# Fitting a nanobody to a DUF3806 protein from Luteipulveratus

The target is a DUF3806 domain-containing protein from Luteipulveratus, and the sequence used here may cover just one domain.

Target sequence: MTEQDIRIAPVGDHERSVLHEWLDDAHQWGIDLDDLASLERAYEGYFDKVLATDPDDREDPTAVCTMIGLALGEHLVRHSALEWRVVTDPEGTDLALSTPAEDAILYPADPVMDAWSGQQRGWLQAWATELIRGVNEVHR

The site of interest is mostly helical, with some adjoining loops. It mixes tryptophans and aliphatic side chains with several acidic residues.

The binder is a 114-residue nanobody (VHH) that starts as: DVQLQESGGGLVQAGGSLRLSCAASGSTSSIVSMGWWRQAPGKEREFVARIVLRKLPTLADSVKGRFTISIDSAENTLALQMNRLKPEDTAVYYCFALVYGTYWGQGTQVTVSS

Structure prediction before any mutation:
Amino acid sequence: MTEQDIRIAPVGDHERSVLHEWLDDAHQWGIDLDDLASLERAYEGYFDKVLATDPDDREDPTAVCTMIGLALGEHLVRHSALEWRVVTDPEGTDLALSTPAEDAILYPADPVMDAWSGQQRGWLQAWATELIRGVNEVHR
Amino acid sequence: DVQLQESGGGLVQAGGSLRLSCAASGSTSSIVSMGWWRQAPGKEREFVARIVLRKLPTLADSVKGRFTISIDSAENTLALQMNRLKPEDTAVYYCFALVYGTYWGQGTQVTVSS
Repeated sequence: MTEQDIRIAPVGDHERSVLHEWLDDAHQWGIDLDDLASLERAYEGYFDKVLATDPDDREDPTAVCTMIGLALGEHLVRHSALEWRVVTDPEGTDLALSTPAEDAILYPADPVMDAWSGQQRGWLQAWATELIRGVNEVHR
Repeated sequence: DVQLQESGGGLVQAGGSLRLSCAASGSTSSIVSMGWWRQAPGKEREFVARIVLRKLPTLADSVKGRFTISIDSAENTLALQMNRLKPEDTAVYYCFALVYGTYWGQGTQVTVSS
């Protein structure tokens, strides 16, 4: 896939509605979108719950990791120059974060799913803090 | 895990140039930032430059205008172009990558003679 196959657009009403439904779920899970520690607690609490389950009975984590990723994305938007965008490529259309200049793209569920697949704990606050600092050093 | 391998260090006269490279391998898709820190004998590590999201460079004030940082996304290779080198730039240069924690290379020596 080349850069010529990627299109970035503003978030519309449909995408805002979908995002809000996920963020409502995050609130019900006890996530405070302005508090990275609450995000990390939600991730680690879910990780520990799944780890305590017999490996053969473990649920697919995708929906929960997506919820946490979108909540993390909203935190990043609130605390950095990153903004929500709709990104379309040949594989489909998804919510993502980008800079005002649209010179970088981040799918916020990806770091959560990658950390999950790597069985990582204790990463989320440091990861988000470094990203916020790096983006704001360039764009704020 | 991410593995980092630096290269390109060496001895150079003041005013000269060097290009450091850092090859990243392993689980590189989740790298949020890569960059360089340096450590001179008897000093703490000092930030030199970083790239966030493979696109957003920041350089330390002491090297702005002389150093350039870039990444070749096809090869996951970070480069630091160092121009107008000064004896004060003498240090071991460490590549780093932030993923789920900070990963460091083994370091490459840069010596700038007067």

Both chains are numbered sequentially, so binder positions follow no antibody scheme. All structures and effects here are computational: each verdict comes from a predicted interface, with no assay behind it. Every candidate is built on the best design so far, called the template, and compared with it.

## The binder's CDR loops

Candidate 1 makes two CDR2 substitutions, R50→N and P57→R. The starting nanobody cannot be placed reliably on the target, so none of its residues has contacts to report. The candidate ranks worse. Its own placement is also uncertain, which leaves the cost of moving the positive charge unexplained.

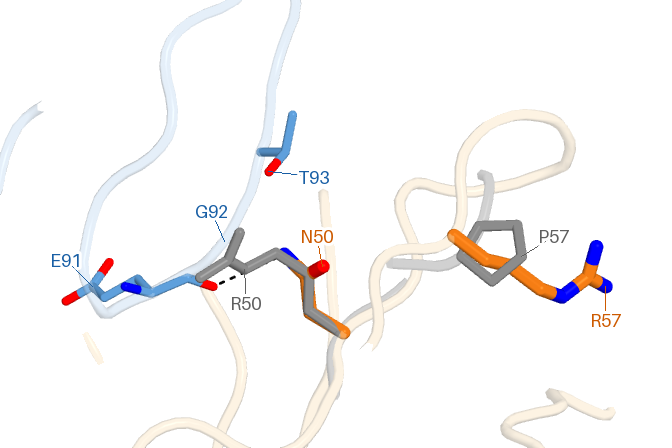
R50→N and P57→R near target E91, G92 and T93, with the old binder overlaid on the new pose (old side chains gray, new ones orange, target residues blue). Throughout, dashed lines are the polar contacts of just the one model drawn; the text goes by what most predictions agree on, which may be fewer bonds.

Candidate 2 puts aromatics into CDR1 with V32→W and S33→Y, and adds R50→E and T58→Y in CDR2. The set is computed to be unfavorable, and the larger side chains bring no dependable binding mode.

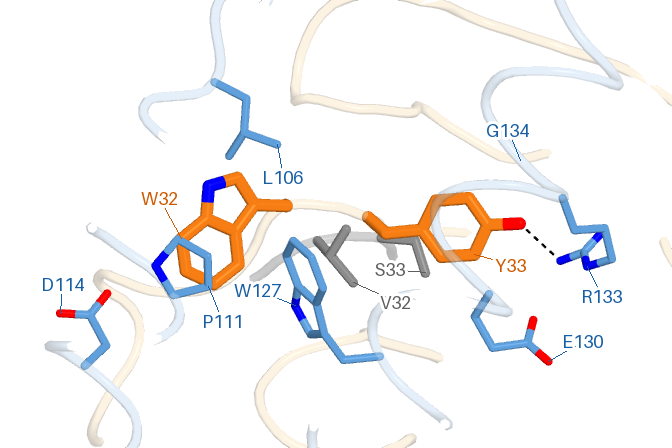
V32→W and S33→Y among target residues including P111, D114, W127 and E130.

Candidate 3 replaces two CDR2 leucines through L53→P and L56→A. Computed binding goes down. Lost hydrophobic surface could be the reason, but there is no trustworthy complex to check that against.

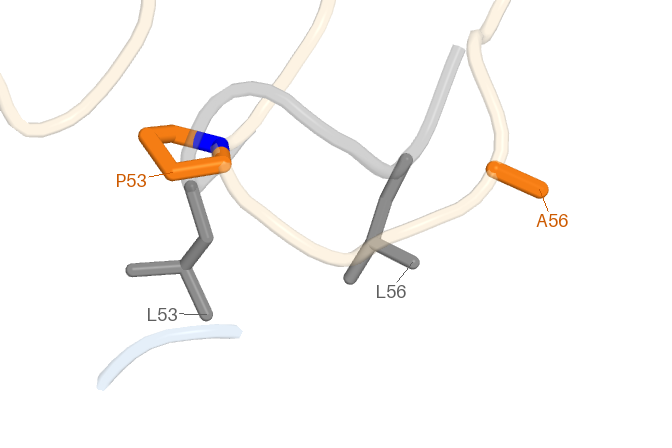
L53→P and L56→A, with the old binder overlaid on the new pose and no target residue near enough to draw.

Candidate 4 makes the loops more polar, with S29→R and V32→Q in CDR1 and L53→H and P57→S in CDR2. This is predicted to be harmful, and the nanobody's position stays unresolved.

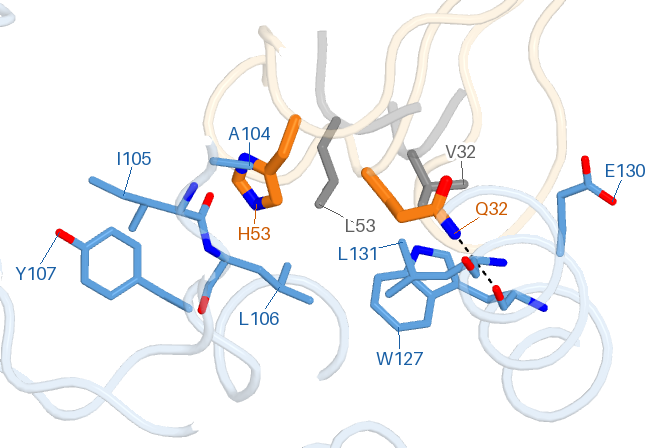
L53→H and V32→Q near target A104, W127, E130 and L131.

In candidate 5, L56→R adds a charge to CDR2 while Y100→L removes a ring from CDR3. Predicted affinity decreases. Although the target is acidic, the extra arginine does not settle the binder onto it.

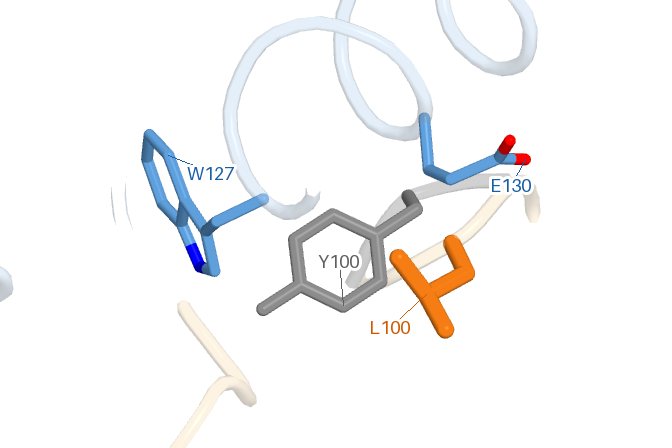
Y100→L beside target W127 and E130, with the old binder overlaid on the new pose.

Candidate 6 restricts the CDR1 backbone with S29→P and shortens a CDR2 side chain with L53→V. It ranks below the template, with a geometry too uncertain to say why.

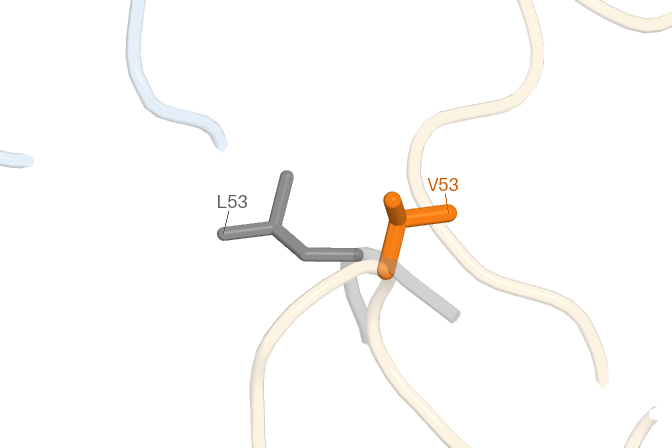
L53→V, with the old binder superposed on the new pose and no target residue in range.

Candidate 7 introduces opposite charges, L56→D in CDR2 and Y100→R in CDR3. The pair is computed to be unfavorable and yields no reliable contacts.

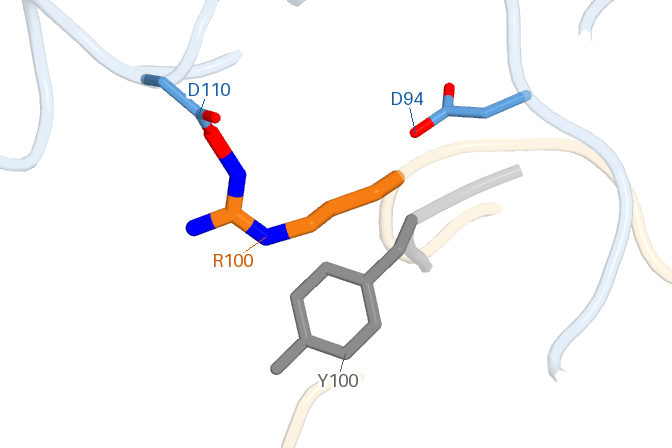
Y100→R near target D94 and D110, with the old binder superposed on the new pose.

Candidate 8 changes only CDR1, through S30→A and V32→E. Computed binding falls. A glutamate might be repelled by the acidic target, though without a settled placement that is a guess.

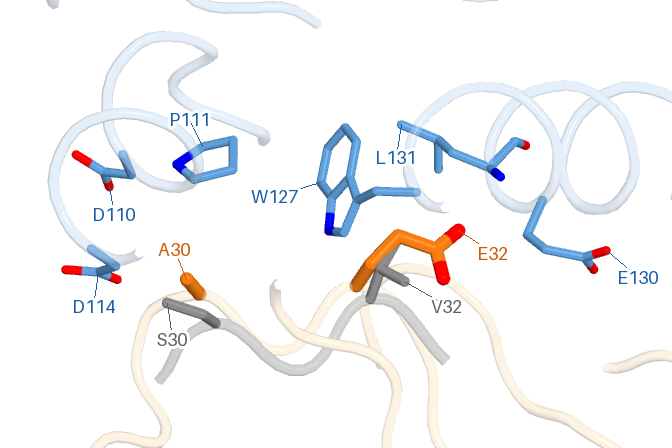
V32→E and S30→A near target D110, D114, W127 and E130.

Candidate 9 spans all three loops: V32→I in CDR1, L53→A and L56→K in CDR2, and V99→I in CDR3. It ranks worse and finds no clear orientation, so the starting sequence remains the template.

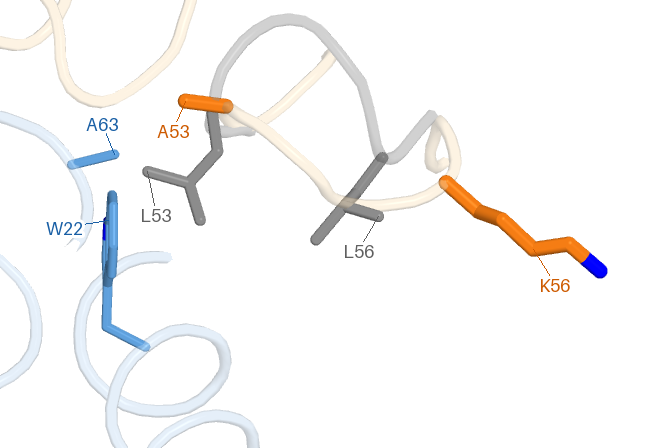
L56→K and L53→A near target W22 and A63, with the old binder overlaid on the new pose.

Candidate 10 removes two hydroxyl groups, through S30→G in CDR1 and Y100→F in CDR3. Predicted affinity increases sharply, and this becomes the template.

The nanobody now has a well-defined position. Its F100 lies against target P111, D114, A115, Q120, W123 and W127, while the backbone of G30 hydrogen-bonds to target W127. A plain phenyl ring plausibly suits this tryptophan-lined patch, where tyrosine might have to bury its hydroxyl without a partner. Glycine could also help CDR1 bend, and this candidate cannot separate the two effects.

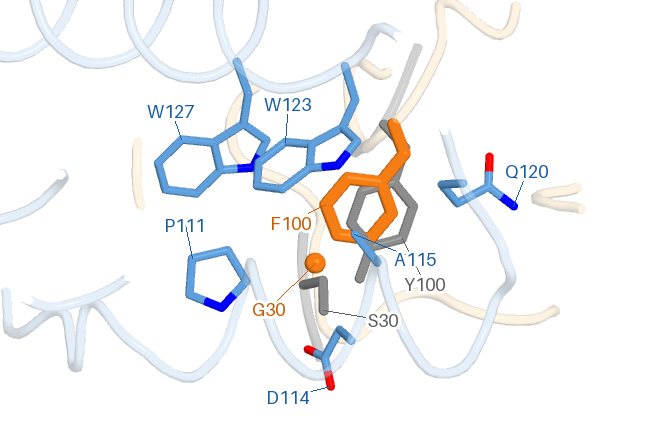
Y100→F and S30→G with target P111, D114, A115, Q120, W123 and W127.

## The target's C-terminal helix and nearby loop

Candidate 11 makes R50→H and K55→H in CDR2. In the template, R50 forms a salt bridge with target E137 while sitting near the similarly charged target R133, and K55 rests against target A104. The candidate ranks far worse.

The defined binding mode disappears. Histidine is shorter than either residue and mostly uncharged at neutral pH, so the likely cost is lost reach and lost attraction to an acidic surface. Either substitution could be responsible.

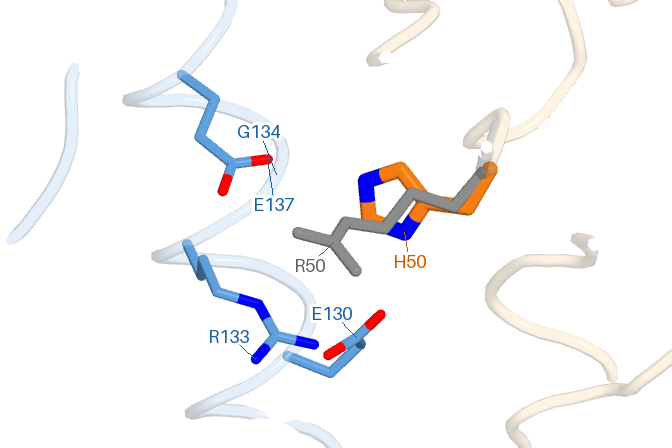
R50→H near target E130, R133, G134 and E137, with the variant overlaid on the template's pose.

Candidate 12 combines P57→I in CDR2 with L98→F in CDR3. Binder P57 only grazes target V138, whereas L98 contacts target W127 and E130. The pair is predicted to be helpful, and both substitutions are carried forward.

Binder I57 is as marginal a contact as the proline, and F98 now lies against target A126 and E130. Elsewhere, binder K55 gains contact with target D103 and binder L56 with target T99, while binder V52 loses target L131. The ring may cover the helix better, or removing proline may let CDR2 settle toward the target's loop.

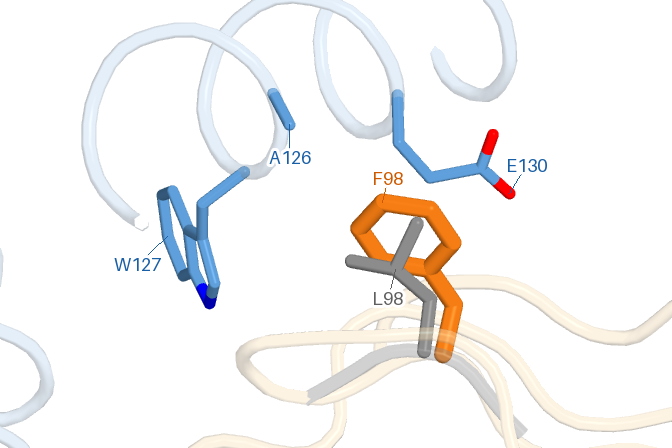
L98→F beside target A126, W127 and E130.

## CDR1 and the surface around target D114

Candidate 13 restores a CDR1 serine with G30→S and adds T102→E in CDR3. Binder G30 has its backbone hydrogen bond to target W127, and T102 has no consistent partner on the target. Computed binding goes up, making this the template.

S30 keeps the backbone bond, touches target P111 and D114, and adds a hydrogen bond to that aspartate. A small hydroxyl is a good donor for a carboxylate, so serine is the likelier contributor, although E102 could act indirectly despite having no stable target contact. Glycine is evidently dispensable here, which suggests that F100 matters more in candidate 10.

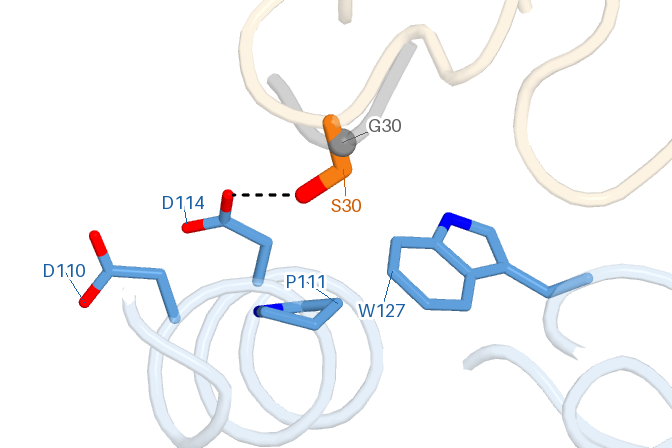
G30→S with target D110, P111, D114 and W127.

## CDR1 and CDR2 along the helix face

Candidate 14 enlarges two side chains, with S33→Y in CDR1 and V52→I in CDR2. Binder S33 hydrogen-bonds to target E130, and V52 sits over target G134. The result is computed to be strongly unfavorable.

Y33 merely brushes target E130 and the hydrogen bond is gone, while I52 keeps the contact with target G134. Losing that bond may be the cost, perhaps because the longer tyrosine cannot position its hydroxyl in these surroundings.

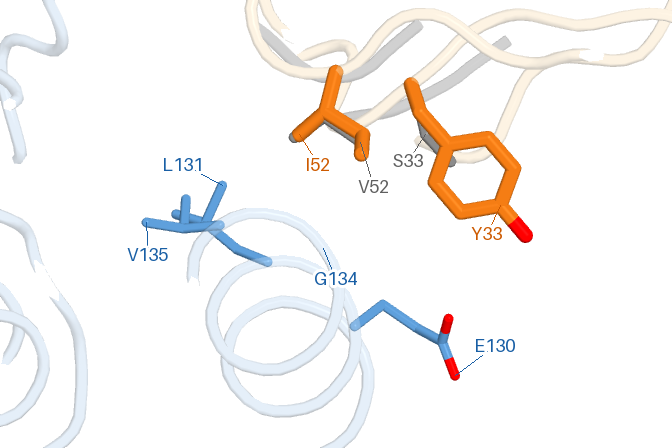
V52→I and S33→Y with target E130, L131, G134 and V135.

Candidate 15 repeats S33→Y and V52→I on the same template, adding I31→L in CDR1 and T58→D in CDR2. Binder I31 makes no lasting target contact, and T58 hydrogen-bonds to target E137. This combination ranks better, and all four substitutions enter the template.

Here Y33 does hydrogen-bond to target E130, I52 stays over target G134, and D58 contacts target V138. Binder R50 loses its salt bridge to target E137 but also escapes the nearby charge of target R133, and binder L56 loses target V135.

The comparison with candidate 14 shows that I31→L, T58→D or both turn a costly pair into part of a predicted gain. They may shift the loops enough for tyrosine to make its bond, though the contacts alone do not explain the net improvement. A substitution rejected in one setting can be worth trying with different neighbors.

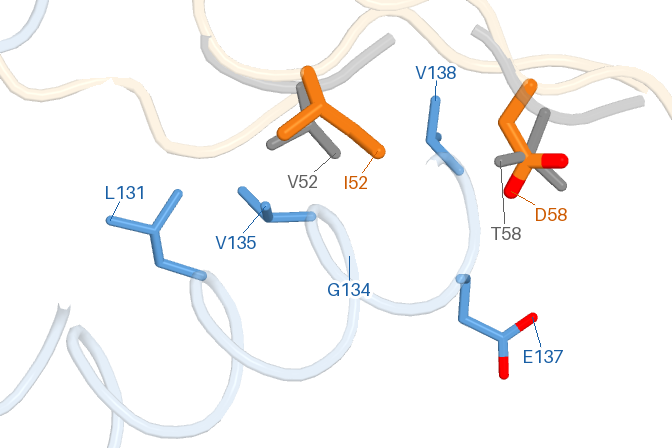
V52→I and T58→D with target L131, G134, V135, E137 and V138.

Candidate 16 makes V32→L and Y33→F in CDR1, plus L53→V and L56→Y in CDR2. Binder V32 nestles against target W127, E130 and L131, and Y33 bonds to target E130. Binder L53 touches target A104 and L131, while L56 lies among target T99, A104, V138 and H139. Predicted affinity decreases steeply.

The complex no longer has a reliable arrangement. Phenylalanine cannot make the tyrosine's hydrogen bond, and the other substitutions reshape side chains that are already in contact. Hydrophobic character alone is probably insufficient here, but no single substitution can be blamed.

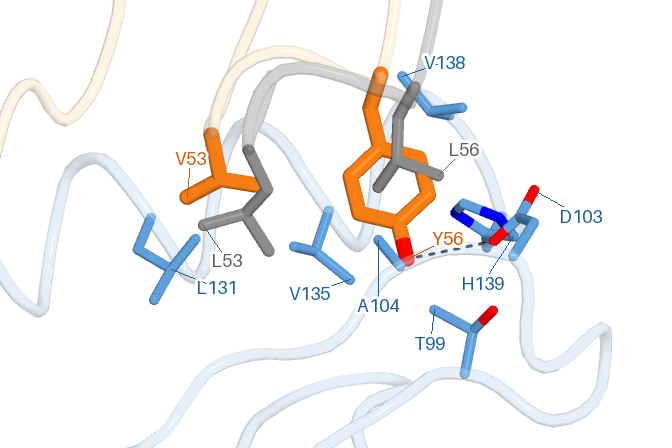
L56→Y and L53→V among target residues including T99, A104, L131, V138 and H139.

Candidate 17 tries R50→Y and I52→N in CDR2. Binder R50 now makes only glancing contact with target G134 and E137, and I52 covers target G134. The pair is predicted to be very harmful.

No dependable placement remains. Glycine leaves a shallow spot on a helix that an aliphatic side chain can cover, and polar asparagine probably does this poorly. Losing the charge of R50 may matter too, even though its direct contacts are slight.

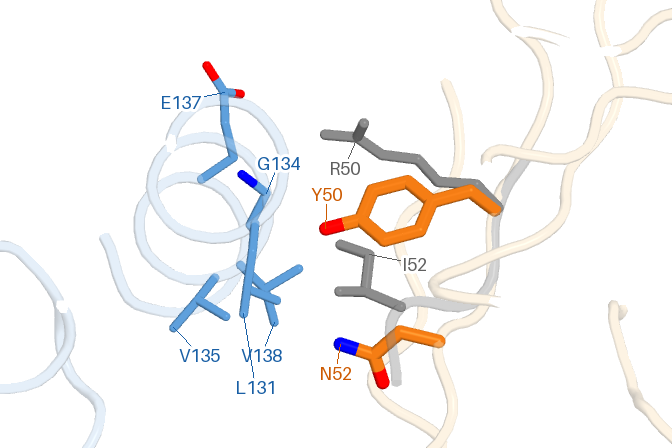
I52→N and R50→Y near target L131, G134, E137 and V138, with the variant overlaid on the template's pose.

## The whole interface

Candidate 15 is the best design overall, ranking far better than the start and giving a confidently predicted interface. It carries I31→L, S33→Y, V52→I, P57→I, T58→D, L98→F, Y100→F and T102→E.

Final sequence: DVQLQESGGGLVQAGGSLRLSCAASGSTSSLVYMGWWRQAPGKEREFVARIILRKLIDLADSVKGRFTISIDSAENTLALQMNRLKPEDTAVYYCFAFVFGEYWGQGTQVTVSS

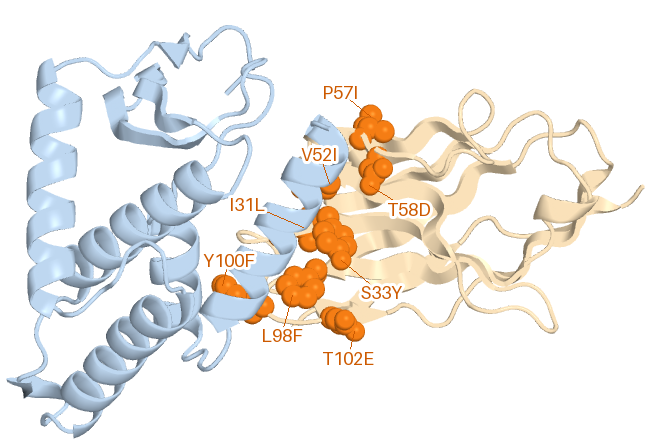
The final complex, with the target pale blue, the binder pale orange and side chains that differ from the start shown as orange spheres.

The predictions favor a binder that covers the target's exposed hydrophobic surface and offers hydrogen bonds to the acids around it. In CDR3, that means phenylalanine at 100 against target A115, W123 and W127, with another at 98 over target A126 and E130.

In CDR1, they favor small hydroxyl side chains at 29 and 30, both bonding to target D114, and a compact valine at 32 against target W127 and L131. Position 33 does best with a hydroxyl that reaches target E130, from serine or, with suitable neighbors, tyrosine.

In CDR2, the favored pattern is valine or isoleucine at 52 over target G134, with leucines at 53 and 56 between the target's C-terminal helix and its A104 loop. Binder K55 adds a salt bridge to target E3, and binder D58 rests against target V138.

The predictions argue against replacing binder V32, L53, L56 or R50, since every candidate that does so ranks worse. Those substitutions always come with others, so the individual costs are uncertain. With the same caution, avoid removing the positive charge at 55, putting a polar side chain at 52, or losing the hydrogen bond from position 33 to target E130.